# Designing a nanobody against a Mesorhizobium PepSY domain protein

The target is a PepSY domain-containing protein from Mesorhizobium sp. YM1C-6-2, possibly a single domain of it: MTANPAPAQNFCAARAEMVKSLADKFKENPTAVGQIDGSAVIEVFVSEKGSWTILATDTNGQSCVVSAGEGFEFNVAALGEGA

The starting binder is a nanobody: QVQLVESGGGLVQPGGSLRLSCAASRSISDSLGAGWYRQAPGKERESVASHVYAGSPEYADSVKGRFTISRDNAKNTVYLQMNSLKPEDTAVYYCTTLFPDDGEQSWGQGTQVTVSS

Predicted complex (target, then binder):
């Protein structure tokens, strides 16, 4: 049996609902976005306290939690801060 | 380290109903939400129902109108009401939650649901 791609399919909802829950419950706001391929994206949400959640959103607008945790820190060099 | 304990599975005739329960050892209101997933023999795990707290419950197309997710925060329990059951609903059903301070989704041991004449 071909294995699924490894998206975390345990908690999926429409993106708007996920964003609202992260903001309301965890004070996590969108901080970074990346493209998985031509049709899907990941988004990183971070709070002032350092909690974080990563969502993967497909072309149907369904967002699934990839991972979450605490202890997120911004790294100015990693953010590519220019002159 | 959340413990999730499912109950309510069993053998039921087509057209019948079951109510699954999932008792949690922590407050489920501290999680992102709760969900139910199932895995039939030889098939991949699929989402059945999920409820992110700030939003509305979502259901797989195959169960819409027949299954209802709910919760009772006072009892720390998530429910799945399954009506009009079909043989294709036969699977192990898993309860799951995600707690932000754990970094991993919590996952139940599963409860077998068998729909057969």
């Amino acid at each position: 049996m071909t294995a699924n791609p490894a998206p975390a399919q345990n908690f999926c909802a429409a993106r708007a609902e996920m964003v609202k829950s992260l903001a309301d419950k965890f004070k996590e706001n969108p901080t970074a976005v990346g493209q998985i391929d031509g049709s899907a994206v990941i988004e990183v949400f971070v709070s002032e306290k350092g909690s974080w959640t990563i969502l993967a959103t497909d072309t149907n607008g369904q967002s699934c939690v990839v991972s979450a945790g605490e202890g997120f820190e911004f790294n100015v060099a990693a953010l590519g801060e220019g002159a | 380290q959340v413990q999730l304990v499912e109950s309510g599975g069993g053998l039921v005739q087509p057209g019948g109903s079951l109510r699954l329960s999932c008792a949690a050892s922590r407050s489920i209101s501290d999680s992102l939400g709760a969900g139910w997933y199932r895995q039939a023999p030889g098939k991949e795990r699929e989402s059945v129902a999920s409820h992110v707290y700030a939003g509305s419950p979502e259901y797989a197309d195959s169960v819409k109108g027949r299954f209802t997710i709910s919760r009772d925060n006072a009892k720390n329990t998530v429910y799945l009401q399954m009506n009009s059951l079909k043989p294709e609903d036969t699977a192990v059903y898993y309860c799951t939650t995600l707690f932000p301070d754990d970094g991993e989704q919590s996952w139940g041991q599963g409860t077998q649901v068998t729909v057969s004449s």

The site combines a helical stretch of the target, including E17, M18, S21, L22, K25 and F26, with strand residues such as F11, C12, A13, Q62, V65 and A68. The nanobody meets it with its three binding loops, CDR1, CDR2 and CDR3. Residues are numbered sequentially along each chain, not by an antibody scheme, and every mutation is in the binder. All structures and outcomes here are computed, plausible but untested by experiment.

## Trial 1: V52L, Y53R, D101S, G103K

V52 rests on target A13 and M18, Y53 grazes target K25, D101 lies near the like-charged target E70, and G103 skims target A68 and G69. What comes of V52L, Y53R, D101S and G103K, which make the binder more positive?

The variant is predicted to bind more weakly, with no reliable pose. Arginine beside target K25 may cancel any relief near E70, but there are no contacts to confirm this.

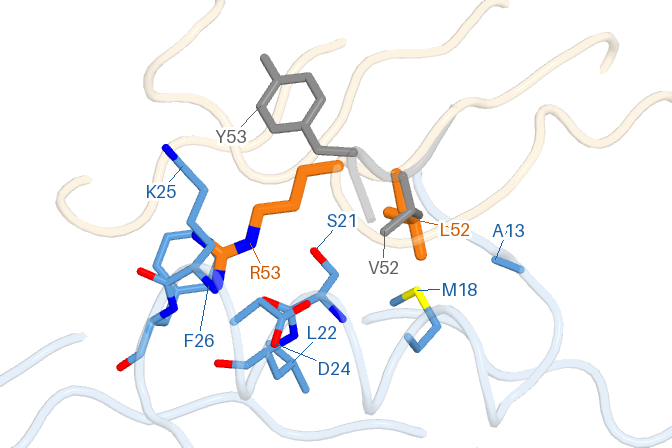
V52L and Y53R, laid onto the earlier pose near target A13, M18 and K25, with old side chains gray, new ones orange and target residues blue. Each close-up shows one of several predicted models, with close polar atoms joined by dashes; only those that persist from model to model count as bonds in the text.

## Trial 2: S31E, Y53Q

S31 and Y53 both brush target K25, and S31 also brushes target F26. Do S31E and Y53Q, polar partners for a lysine, make a difference?

Predicted binding is about the same, so the starting design stays. Both new residues remain peripheral, which probably explains why, although binder Y37 gains a hydrogen bond to the backbone of target A8.

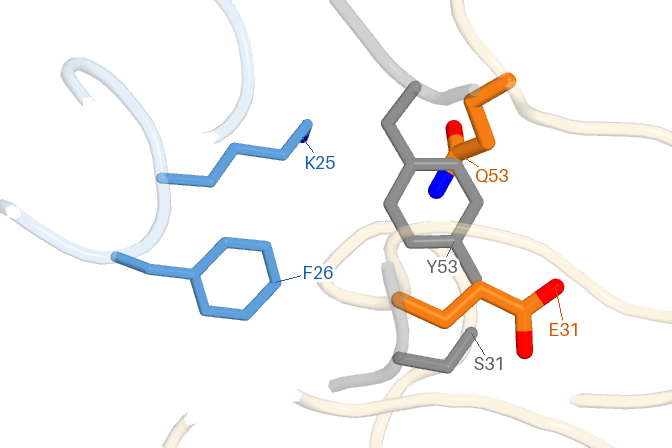
S31E and Y53Q beside target K25 and F26.

## Trial 3: S29D, G33R, L98W, D101T

The backbone of S29 hydrogen-bonds to target K25, and D101 neighbors target E70. G33 hardly reaches target F11, while L98 lies against target F11 and V65. How do S29D, G33R, L98W and D101T fare?

Weaker binding is predicted, and the pose is uncertain. Arginine and tryptophan together may crowd target F11.

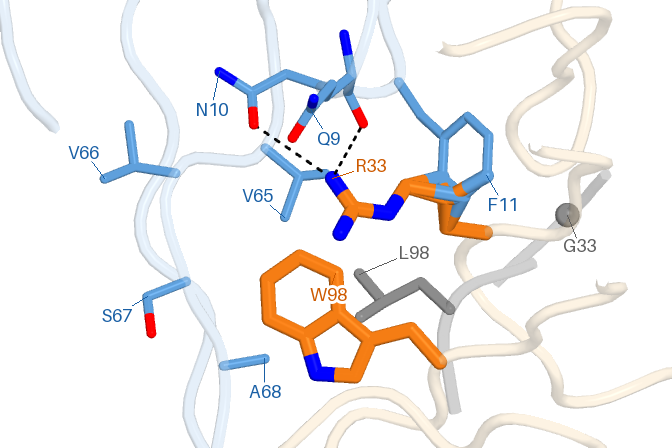
L98W and G33R around target F11 and V65.

## Trial 4: G33A, E58R

G33 is at the edge of target F11, and E58 only grazes target C12, A13, A14 and Q62. What follows from adding a methyl group with G33A and reversing a charge with E58R?

This pair is predicted to bind more tightly and is carried forward. A33 now packs against target F11. R58 lies on target C12 and hydrogen-bonds to its backbone and to target Q62. Binder S50 also settles on target F11, and binder L32 and Y53 on target S21. A closer overall fit is the likely reason, though neither mutation can claim it alone.

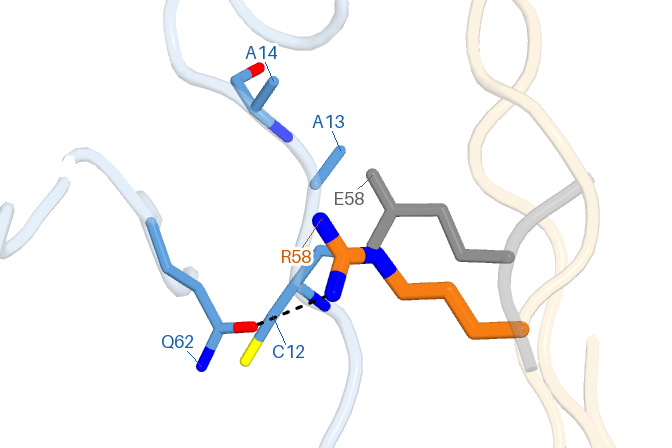
E58R beside target C12, A13, A14 and Q62.

## Trial 5: V52I, L98F, P100I, Q105M

V52 touches target A13 and M18, and L98 touches target F11 and V65. P100 rests on target F26 and shares a backbone hydrogen bond with target G69. Q105 contacts target F11 and bonds to the backbone of target Q9. What do the hydrophobic mutations V52I, L98F, P100I and Q105M do?

The model predicts far tighter binding, making this the best design so far. I52 extends to target F11, and F98 and I100 both reach target A68, with the G69 bond intact. M105 trades the Q9 hydrogen bond for packing. Binder D30 gains a salt bridge to target K25 and binder S56 a backbone bond to target E17, while L32 leaves target S21. Fuller burial of the target's nonpolar surface probably drives the gain.

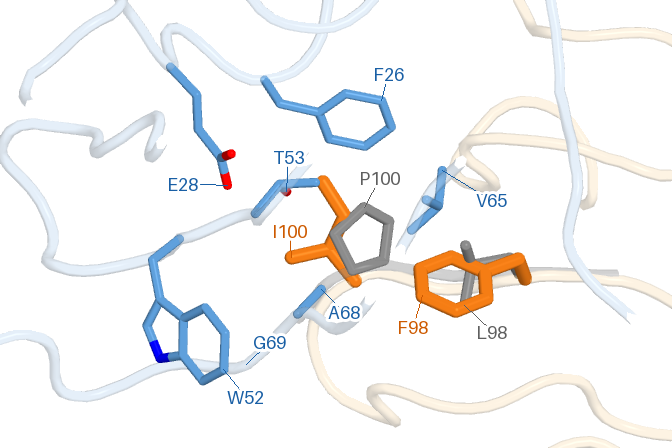
P100I and L98F against target F26, V65, A68 and G69.

## Trial 6: A33V, G35L, I100L, M105H

A33 and M105 press on target F11, which G35 skirts. M105 also meets target Q9, and I100 covers target F26 and A68. What happens with A33V, G35L, I100L and M105H?

Predicted binding is far weaker, and no dependable pose emerges. Larger residues at 33 and 35 may overfill the space beside target F11.

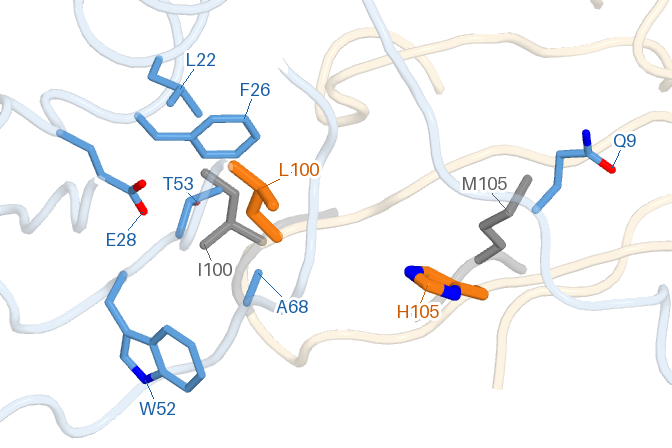
I100L and M105H near target Q9, F26 and A68.

## Trial 7: D30P, R58K

D30 forms the salt bridge to target K25, and R58 engages target C12, A13 and Q62. How does the design respond to D30P and R58K?

It is predicted to bind far more weakly, without a settled pose. Proline restricts the backbone and could distort CDR1, but its effect cannot be separated from the lysine's.

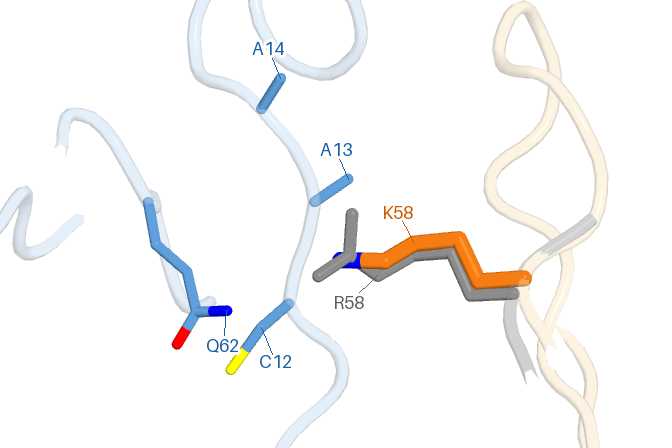
R58K beside target C12, A13 and Q62.

## Trial 8: S31N, L32F, A34G, S56R

L32 nestles against target L22 and F26, while S31 and A34 only brush target F26 and F11, respectively. The backbone of S56 bonds to target E17. Where do S31N, L32F, A34G and S56R lead?

They lead to much weaker predicted binding and an unresolved pose. One possibility is that a rigid phenyl ring fits the helix less well than leucine.

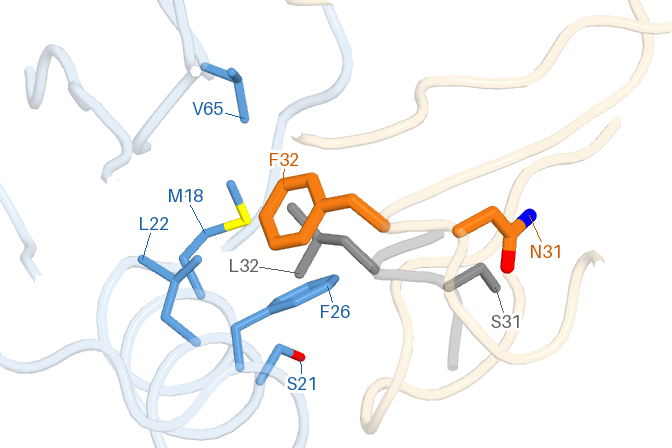
L32F and S31N near target L22 and F26.

## Trial 9: L32P, A34V, S56D, I100E

L32 and I100 both lie on target F26, A34 borders target F11, and S56 bonds to target E17. What is the effect of L32P, A34V, S56D and I100E?

The variant is expected to bind far more weakly, and the model cannot place it reliably. Plausibly, glutamate puts a charge on a nonpolar patch, aspartate repels target E17, and proline strains CDR1.

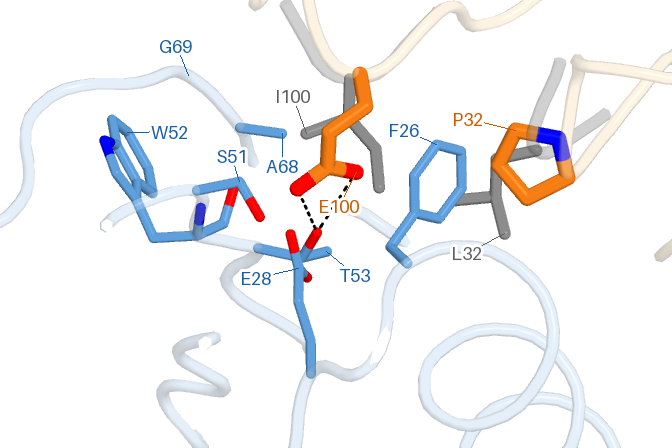
I100E and L32P, with target F26, A68 and G69.

## Trial 10: D30N, L32F, A34L, G103Y

D30 pairs with target K25, and L32 contacts target L22 and F26. A34 grazes target F11, as G103 does target S67 and A68. How do D30N, L32F, A34L and G103Y play out?

Binding is predicted to be far weaker, with no trustworthy pose. L32F appears in a second weakened variant, which raises suspicion without isolating it.

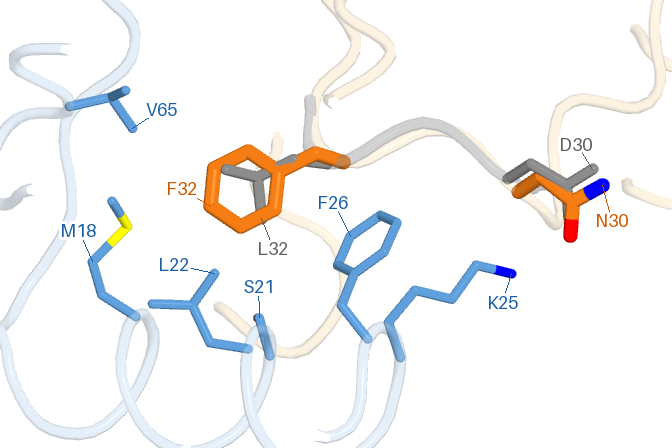
L32F and D30N by target L22, K25 and F26.

## Trial 11: G35N, I52V, Y53F, A54V

G35 skirts target F11, and I52 spans target F11, A13 and M18. Y53 leans on target S21 and K25, while A54 touches target K20 and S21 and bonds to S21 through its backbone. What do G35N, I52V, Y53F and A54V bring?

They bring far weaker predicted binding and no clear pose. Asparagine may be too large or polar at 35, though the contacts cannot settle the cause.

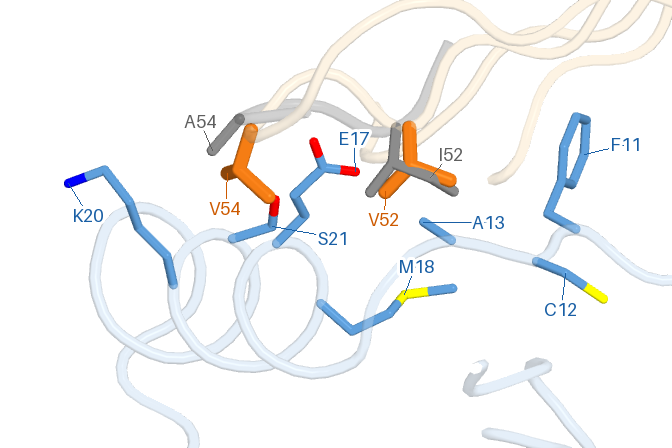
I52V and A54V, laid onto the earlier pose near target F11, M18, K20 and S21.

## Trial 12: S29D, S31I, G55L, R58K

S29 bonds through its backbone to target K25, and R58 holds target C12, A13 and Q62. S31 lightly touches target F26, and G55 target E17 and S21. What results from S29D, S31I, G55L and R58K?

This variant is predicted to bind much more weakly and has no convincing pose. Leucine may be too bulky at 55, but S29D and R58K have also appeared in weaker variants.

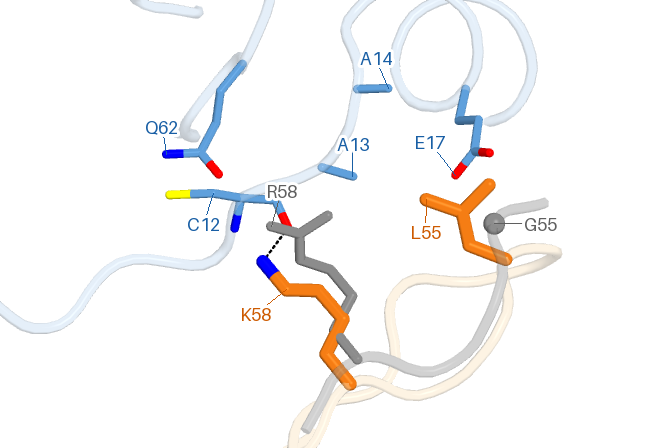
R58K and G55L near target C12, E17 and Q62.

## Trial 13: D30T, S31L, A34L, G103L

D30 bridges to target K25. S31, A34 and G103 make only glancing contact, with target F26, F11 and the S67–A68 stretch, respectively. How do D30T, S31L, A34L and G103L change things?

Far weaker binding is predicted, and the pose is in doubt. The leucines may disturb the binder's loops, since light contact need not mean spare room.

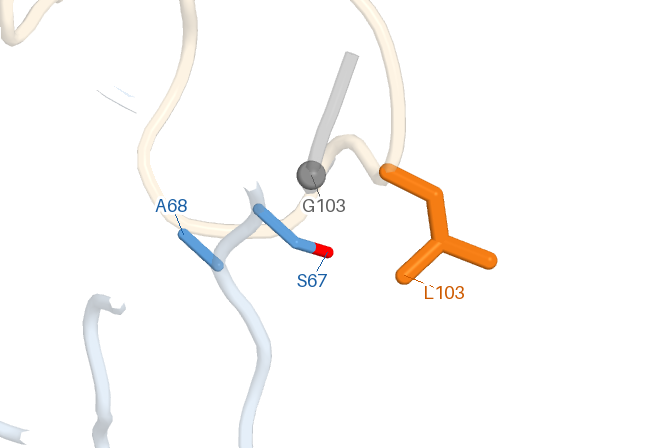
G103L beside target S67 and A68.

## Trial 14: Y53T, A54L, G55A, D102E

Y53 lies on target S21 and K25, and A54 on target K20 and S21. G55 skims target E17 and S21, and D102 has no lasting contact. What do Y53T, A54L, G55A and D102E do?

The variant is predicted to bind more tightly and becomes the best design so far. L54 takes over the packing on target S21 and K25, while the backbone of T53 bonds to S21. A55 rests on target E17, and binder S56 adds a hydrogen bond to it. E102 stays clear of the target. CDR2 seems to fit the helix better, even though binder D30 loses its salt bridge.

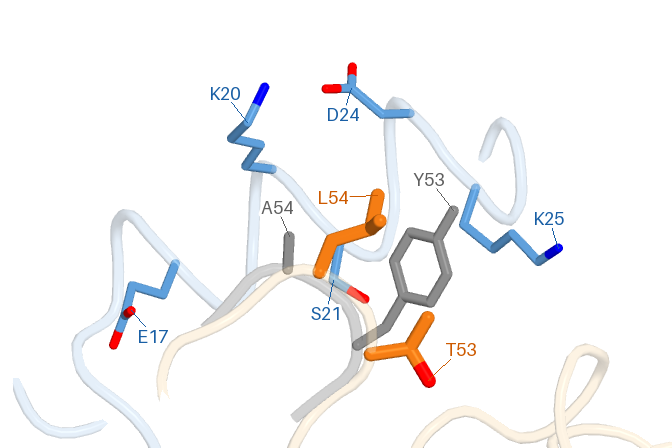
A54L and Y53T along target E17, S21 and K25.

## Trial 15: I52V, R58E

I52 contacts target F11, A13 and M18, and R58 contacts target C12, A13 and Q62. What happens when I52V and R58E restore the starting residues?

Predicted binding hardly changes, and the best design so far stays. V52 loses target F11, and E58 keeps only a hydrogen bond to target Q62. The lost contacts appear dispensable here, so their loss is unlikely to explain the earlier results with I52V or R58K.

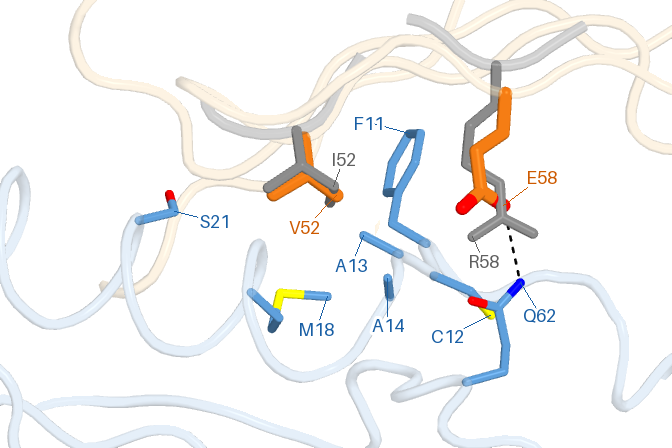
I52V and R58E near target F11, C12, M18 and Q62.

## Trial 16: A34G, G35A, S50N, S56R

A34 and G35 graze target F11, S50 packs against it, and S56 hydrogen-bonds to target E17. How do A34G, G35A, S50N and S56R fare?

The design is predicted to bind more weakly, so these mutations are dropped. N50 still meets target F11, but G34 and A35 drift out of contact. Both R56 and binder R58 form salt bridges with target E17, and R58 gives up its packing on target C12 and A13 and its bond to Q62. The new charge pairs apparently do not offset an altered fit.

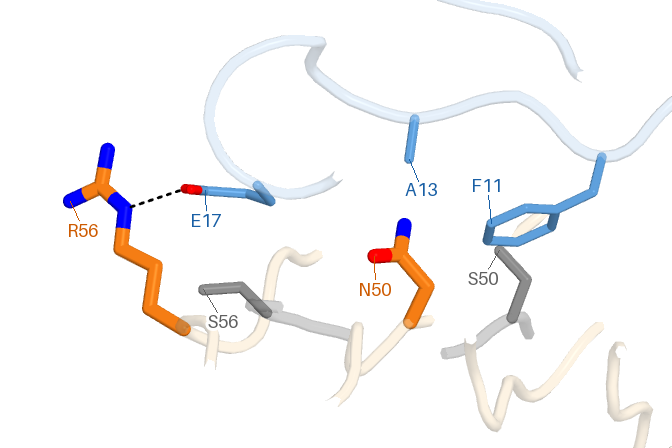
S56R and S50N beside target F11, A13 and E17.

## What this target wants from a binder

The best design overall comes from trial 14 and retains the mutations of trials 4 and 5. It has a confidently modelled interface and is predicted to bind far more tightly than the start.

Its sequence is: QVQLVESGGGLVQPGGSLRLSCAASRSISDSLAAGWYRQAPGKERESVASHITLASPRYADSVKGRFTISRDNAKNTVYLQMNSLKPEDTAVYYCTTFFIDEGEMSWGQGTQVTVSS

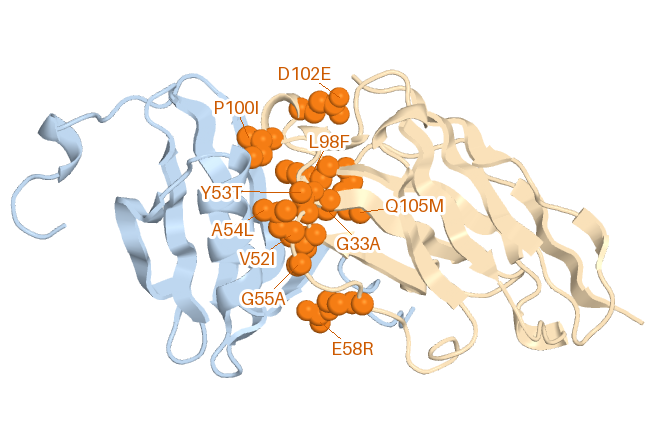
The final complex, with the target pale blue, the binder pale orange and side chains that differ from the start as orange spheres.

The predictions favor close, mostly nonpolar packing around target F11: small residues at binder 33 and 50, threonine at 96, phenylalanine at 98, methionine at 105, and isoleucine or valine at 52. Binder L32 and I100 cover target F26, with F98 and I100 reaching target A68 and the backbone of I100 bonding to target G69.

Along the target helix, they favor leucine at binder 54 against S21 and K25, threonine at 53 by S21, and alanine at 55 and serine at 56 beside E17. Salt bridges seem optional, and binder 58 accommodates arginine or glutamate.

They disfavor bulky residues at binder 33 to 35, proline in CDR1, replacing L32 or G103, and acidic residues at 56 or 100. Because every mutation was tested alongside others, these preferences are inferences from combinations.